# Refining a helical minibinder against a ferritin-like protein

The target is a bacterial ferritin-like domain-containing protein. Its binding site is a largely helical surface where alanines and other nonpolar residues lie among charged and aromatic side chains. The binder has 64 residues and presents two helices joined by a loop.

Target sequence: MKSMEDLFLHGLQDIYMAEKRILQNLPKMAKKVQTSELKQALERHQTETQQQVQRLEEVFKMIGQKPKGIECKAIDGIIGEAQDMMQEIEDEDVRDAAILADAQAVEHYEITRYGTLTAWAKELGHDDAAALLHQTLEEEKRTDEMLSKMAKQKVNKAAA

Starting binder: SSLEAFIRWLERLIERIDKRIAEMKANGDDPAELEFLIAFKEFLKELLEEAEEELENKKKRSKN

The two are predicted to dock like this:
Amino acid sequence: MKSMEDLFLHGLQDIYMAEKRILQNLPKMAKKVQTSELKQALERHQTETQQQVQRLEEVFKMIGQKPKGIECKAIDGIIGEAQDMMQEIEDEDVRDAAILADAQAVEHYEITRYGTLTAWAKELGHDDAAALLHQTLEEEKRTDEMLSKMAKQKVNKAAA
Amino acid sequence: SSLEAFIRWLERLIERIDKRIAEMKANGDDPAELEFLIAFKEFLKELLEEAEEELENKKKRSKN
């Protein structure tokens, strides 16, 4: 039977790898974006993600563990396929909409995981780690709200 | 049209996610990753429904 501490560590390792994958992919997405507002949002999120990786490394330190990622094969595979399929899109407005959809889907995943990790950290008495994880949760919620507004605008524009 | 192209992209991606979900269920893979893929698909399906609705509205306006 796995302890709650083991579940928390596994969850941290999972999101750590996910954050590193996101950091690798955000510059590639930003290069392909036509809309300057979306490009700026992705570049800002890249900076936030760098800070979030560092914040996770502090969380690992607080619980006496080395930062280590676990491979997320299924998630990595789908995100990679979505990005490959975007390269086949010649219409720049459609490509921006696809980039937004992919980015927002990833943000929804992060909100769920950081919410769970924050709650587990509190349950385990890791209050300083919980505070850091909560900060990232609020950052991801803000990014998701911004992307949602842009996504509505892109779908409406594509309909015209 | 651009909307039709976006719909096709969403449909193709959802289909690939369904294949991955089926593979994970057959292999007994990590429940957390399976849950993520299901949530990811449901988000895309909501976007697909919105895009299809907008396409229908566009066709109604173009009849006149």

All structures and binding effects here are computed, not measured, and may be mistaken. Each mutant carries one swap in the binder and is compared with the template, the best design up to that point.

## 1. p.Glu33Leu

For p.Glu33Leu, the predicted outcome is a loss of affinity. Glu33, in binder helix 2, lies against target Cys72 and Ala74 and hydrogen-bonds to the backbone of Lys73. Leucine cannot make that bond, which may explain the loss, but this mutant's placement is too uncertain to read new contacts from. Glu33 stays.

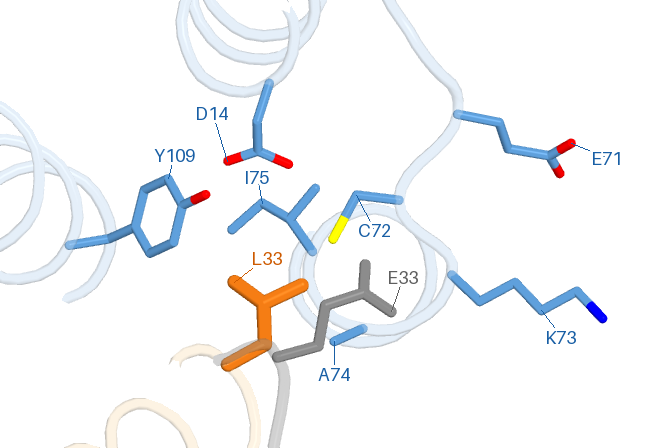
The p.Glu33Leu swap near target Cys72, Lys73 and Ala74, with the old side chain gray, the new one orange and target residues blue. The close-ups each come from a single predicted structure, whose polar contacts are dashed; the text counts only contacts that most of the models share.

## 2. p.Leu13Phe

Relative to the template, p.Leu13Phe is predicted to improve binding. Leu13, in binder helix 1, touches target Ala82 and Met85. Phenylalanine keeps both and also reaches Glu81. Alanine's small side chain leaves room above a helix, and the flat ring probably covers this patch more fully. The mutant becomes the template.

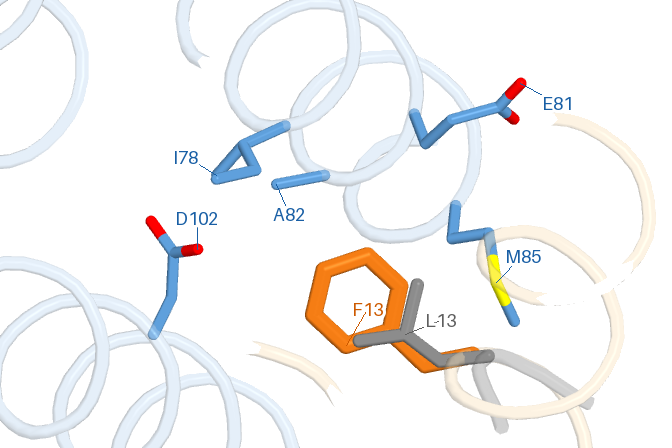
The p.Leu13Phe swap with target Glu81, Ala82 and Met85.

## 3. p.Arg20Leu

The computed call for p.Arg20Leu is that binding is up. Arg20, in binder helix 1, rests against target Gly77 and Glu81 and forms a salt bridge with the latter. Leucine touches both without the charge pair. Exposed salt bridges often contribute little, because water competes for both partners, so a compact nonpolar group may serve better here. Leu20 is carried forward.

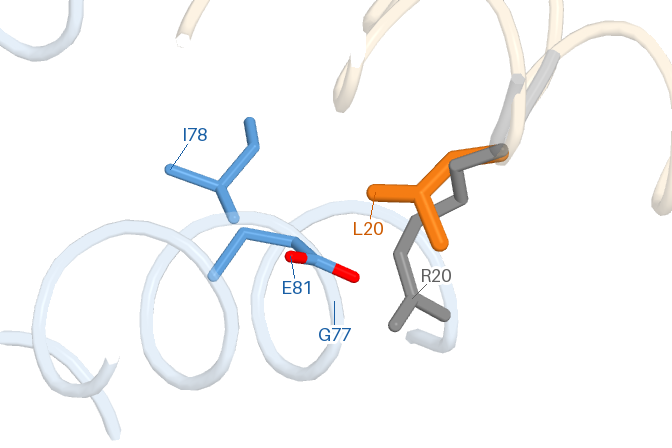
The p.Arg20Leu swap with target Gly77, Ile78 and Glu81.

## 4. p.Arg12Leu

The p.Arg12Leu mutant probably binds about as well as the template, according to the prediction. Arg12, in binder helix 1, leans on target Met85 and pairs with Glu88. Leucine gives up the salt bridge and only grazes Met85, suggesting that neither contact matters much. The template keeps Arg12.

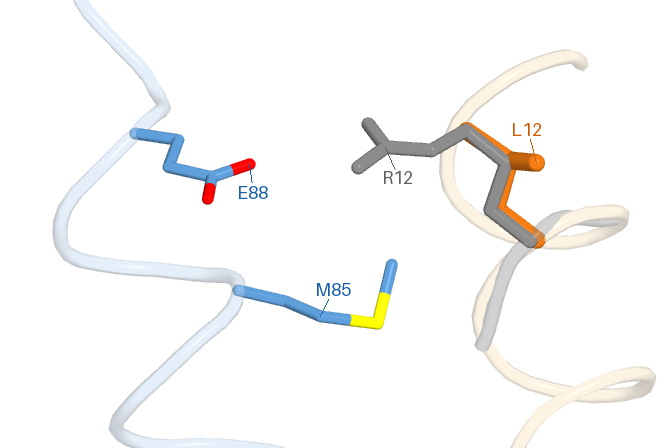
The p.Arg12Leu swap with target Met85 and Glu88.

## 5. p.Met24Glu

Under p.Met24Glu, predicted affinity falls sharply. Met24, in binder helix 1, only brushes target Lys73, and the mutant cannot be placed reliably on the target. So faint a contact does not explain so large a loss. Glutamate might disturb the binder's own packing or be costly to shield from water, but both are conjecture. Met24 remains.

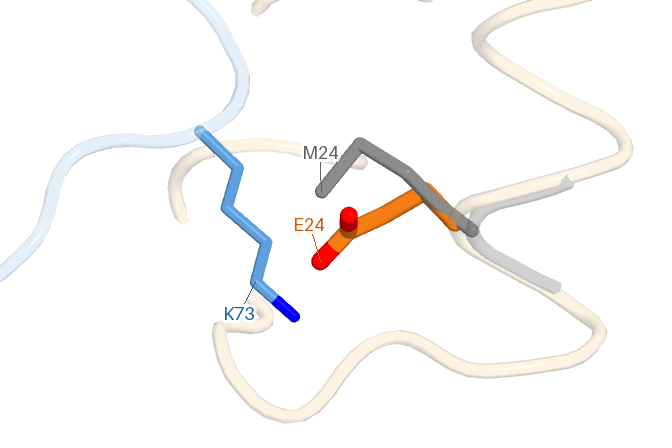
The p.Met24Glu swap near target Lys73, with the mutant laid onto the earlier design's pose.

## 6. p.Phe13Trp

With p.Phe13Trp, the binder is expected to hold the target far less avidly. Binder Phe13 covers target Glu81, Ala82 and Met85. Tryptophan keeps Ala82 but leaves the other two for Ile78, Ala101 and Asp102, while contacts shift along helix 1. The patch seems to have a size limit: phenylalanine fills it better than leucine, but a double ring must settle elsewhere. Phe13 is retained.

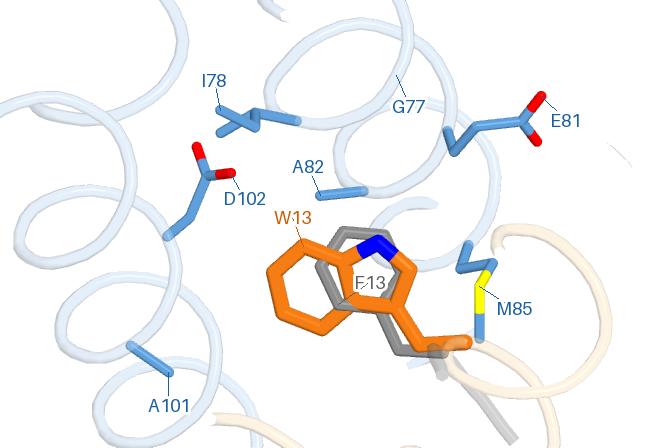
The p.Phe13Trp swap with target Ile78, Glu81, Ala82, Met85, Ala101 and Asp102.

## 7. p.Asp29Glu

For p.Asp29Glu, the prediction is essentially unchanged affinity. Asp29, in the binder's loop, forms a salt bridge with target Lys73. The longer glutamate preserves it and also lies against the lysine. These flexible partners apparently accommodate either length, and the template keeps Asp29.

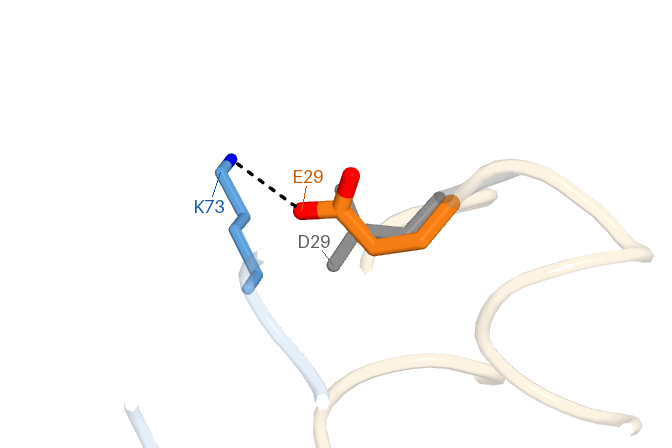
The p.Asp29Glu swap with target Lys73.

## 8. p.Phe40Val

The modelled effect of p.Phe40Val is to improve binding. Phe40, in binder helix 2, contacts target Ile78, Ala105 and Val106. Valine keeps the first two and trades Val106 for His108 and Tyr109. Binder Ile17 also gains contact with target Ile78, while binder Phe36 leaves Ala74, Ile75 and Ile78. The smaller side chain plausibly lets the helices seat more comfortably. Val40 joins the template.

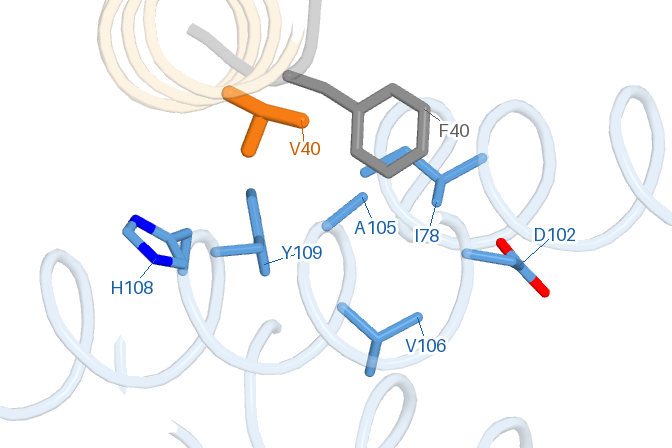
The p.Phe40Val swap with target Ile78, Ala105, Val106, His108 and Tyr109.

## 9. p.Leu37Gln

The call for p.Leu37Gln is that predicted binding is down steeply. Leu37, in binder helix 2, sits against target Ala74 and Ile78, whereas glutamine touches only Ala74. The likely cost is lost hydrophobic contact, together with a polar amide in nonpolar surroundings. New polar links from binder Glu33 to target Tyr109 and Arg113 do not compensate. Leu37 stays.

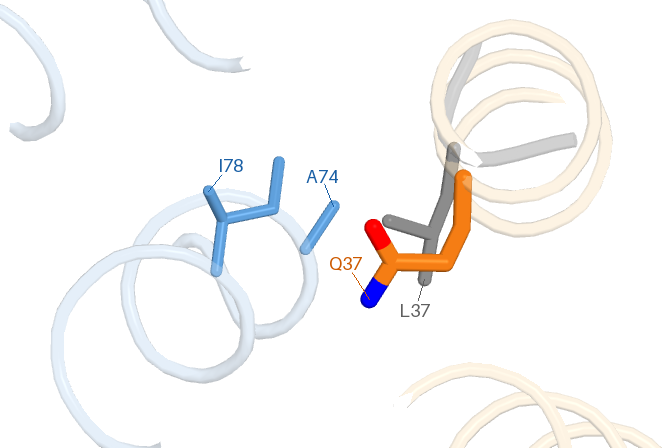
The p.Leu37Gln swap with target Ala74 and Ile78.

## 10. p.Phe6Tyr

The p.Phe6Tyr mutant is predicted to bind about equally well. Phe6, in binder helix 1, lies over target Ala97 and Ala101. Tyrosine keeps Ala97 and exchanges Ala101 for Val155, and binder Asp30 gains a salt bridge with target Arg113. The ring seems to do similar work with or without a hydroxyl. The template is unchanged.

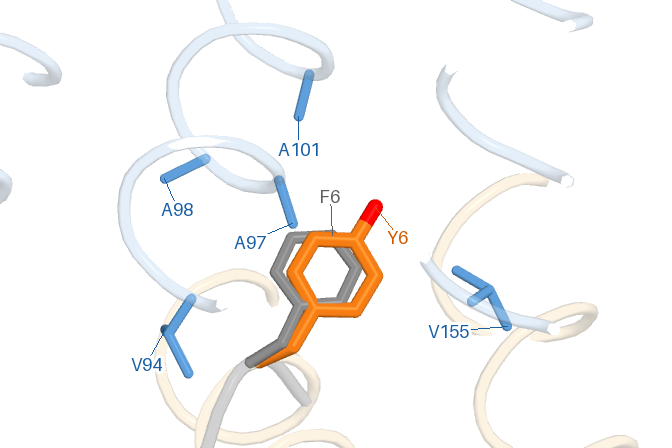
The p.Phe6Tyr swap with target Ala97, Ala101 and Val155.

## 11. p.Phe36Ala

Under p.Phe36Ala, computed affinity moves upward. Phe36, in binder helix 2, now meets target Tyr109, Thr112, Arg113 and Thr116, and alanine retains all but Thr116. Binder Glu33 gains contact with target Tyr109, binder Ala39 reaches target Thr112, and binder Asp30 pairs with target Arg113 while moving clear of the like-charged Asp14. Removing the ring probably allows a closer approach, and alanine also favors helix formation. This mutant becomes the template.

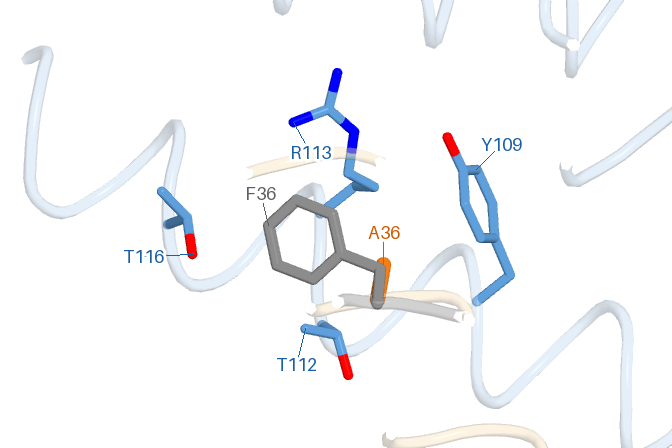
The p.Phe36Ala swap with target Tyr109, Thr112, Arg113 and Thr116.

## 12. p.Trp9Phe

With p.Trp9Phe, the binder is expected to bind much as before. Trp9, in binder helix 1, touches target Ala82, Met85, Ile89 and Ala98 and hydrogen-bonds to the Met85 backbone. Phenylalanine keeps only the nonpolar contacts with Met85 and Ala98. Binder Phe6 gains target Val155 and binder Phe13 gains target Ile78 and Ala105, perhaps offsetting the losses. Trp9 is kept.

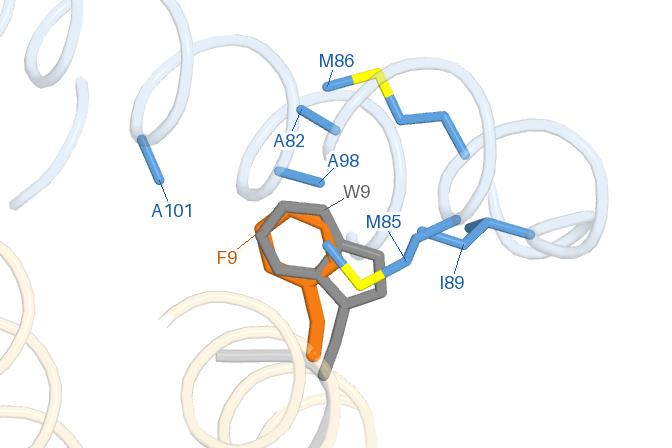
The p.Trp9Phe swap with target Ala82, Met85, Ile89 and Ala98.

## 13. p.Glu33Lys

For p.Glu33Lys, the predicted result is lower affinity. Binder Glu33 sits close to the like-charged target Asp14, and lysine turns that repulsion into a salt bridge. However, it loses contact with target Cys72 and the hydrogen bonds to the backbone of Lys73 and Ala74. Neither lysine nor leucine can accept hydrogen bonds through its side chain, suggesting that this backbone anchor outweighs the awkward charge. Glu33 remains.

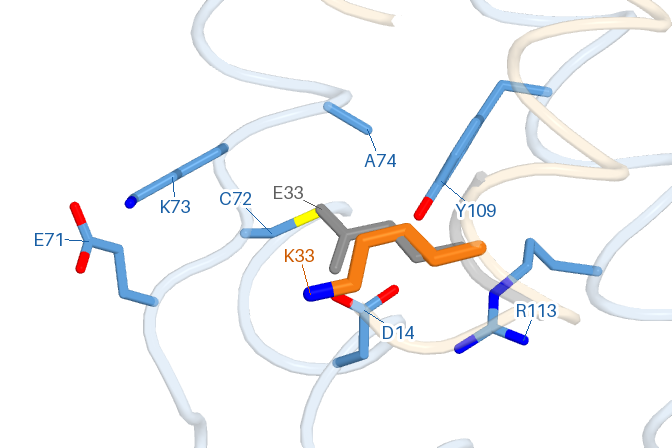
The p.Glu33Lys swap with target Asp14, Cys72, Lys73, Ala74 and Tyr109.

## 14. p.Asp29Gln

In the model, p.Asp29Gln does essentially nothing to binding. Binder Asp29 both touches and pairs with target Lys73, while neutral glutamine keeps only the touch. Since glutamate also makes little difference, this loop position seems insensitive to modest changes in length or charge. The template stands.

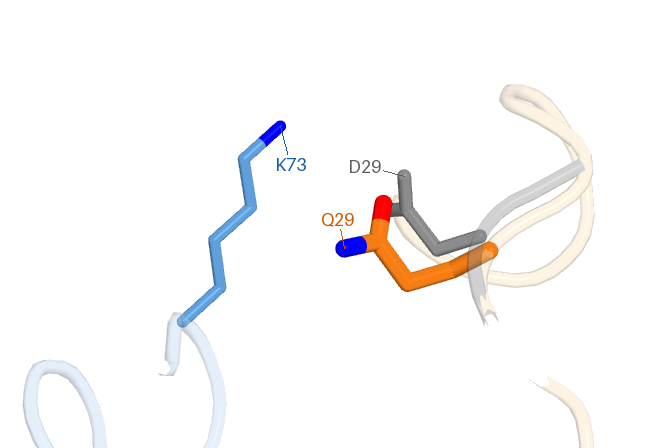
The p.Asp29Gln swap with target Lys73.

## 15. p.Arg12Lys

The computed call for p.Arg12Lys is that binding is flat. Lysine preserves the positive charge of binder Arg12, yet loses the salt bridge to target Glu88 and scarcely reaches Met85. As with leucine, the result suggests that these contacts are dispensable. Arg12 stays.

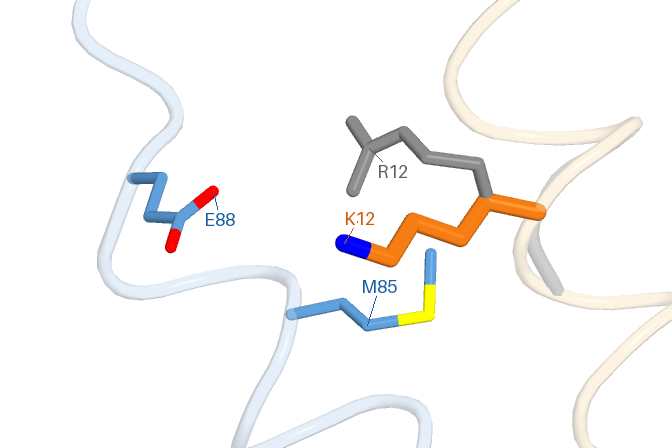
The p.Arg12Lys swap with target Met85 and Glu88.

## 16. p.Glu54Gln

The p.Glu54Gln mutant probably matches the template in predicted affinity. Glu54, in binder helix 2, rests on target Val155 and Ala159. Glutamine keeps Val155 alone, while binder Lys58 gains a hydrogen bond to the backbone of target Ala158. The acid has no charged partner on the target, so neutralizing it plausibly costs little. Glu54 is retained.

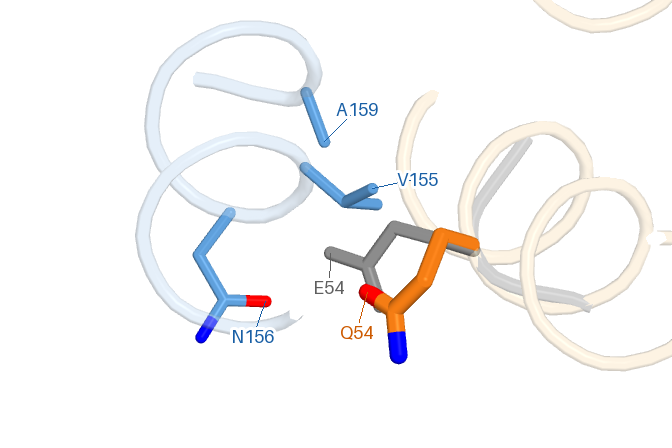
The p.Glu54Gln swap with target Val155, Asn156 and Ala159.

## The resulting design

The best design is mutant 11, combining p.Leu13Phe, p.Arg20Leu, p.Phe40Val and p.Phe36Ala. It is predicted to bind far better than the starting binder, and its interface is modelled with confidence.

Final binder: SSLEAFIRWLERFIERIDKLIAEMKANGDDPAELEALIAVKEFLKELLEEAEEELENKKKRSKN

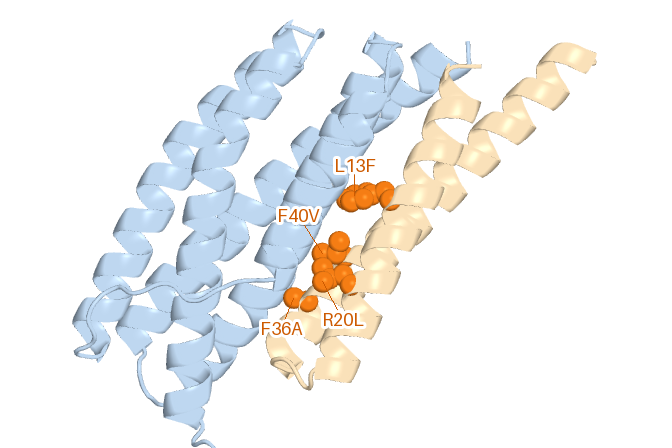
The final complex, with the target pale blue, the binder pale orange and the side chains that differ from the start as orange spheres.

## What this target wants

The predictions favor a nonpolar interface with carefully sized side chains. On binder helix 1, they favor aromatic rings at positions 6 and 9 and, specifically, phenylalanine at 13, over target Ala82 and Met85. Leucine is preferred to arginine at 20, although it makes no clear target contact in the final model.

On binder helix 2, they favor leucine at 37 against target Ile78, flanked by the smaller Ala36 and Val40 facing target Tyr109. Binder Glu33 supplies the apparent polar anchor to the target backbone at Lys73 and Ala74. Binder positions 12, 29 and 54 tolerate the swaps tried, even those that remove charge.

The predictions argue against tryptophan at binder position 13, bulky rings at 36 and 40, glutamine at 37, glutamate at 24, and giving up the backbone hydrogen bonds at 33, even in exchange for a salt bridge.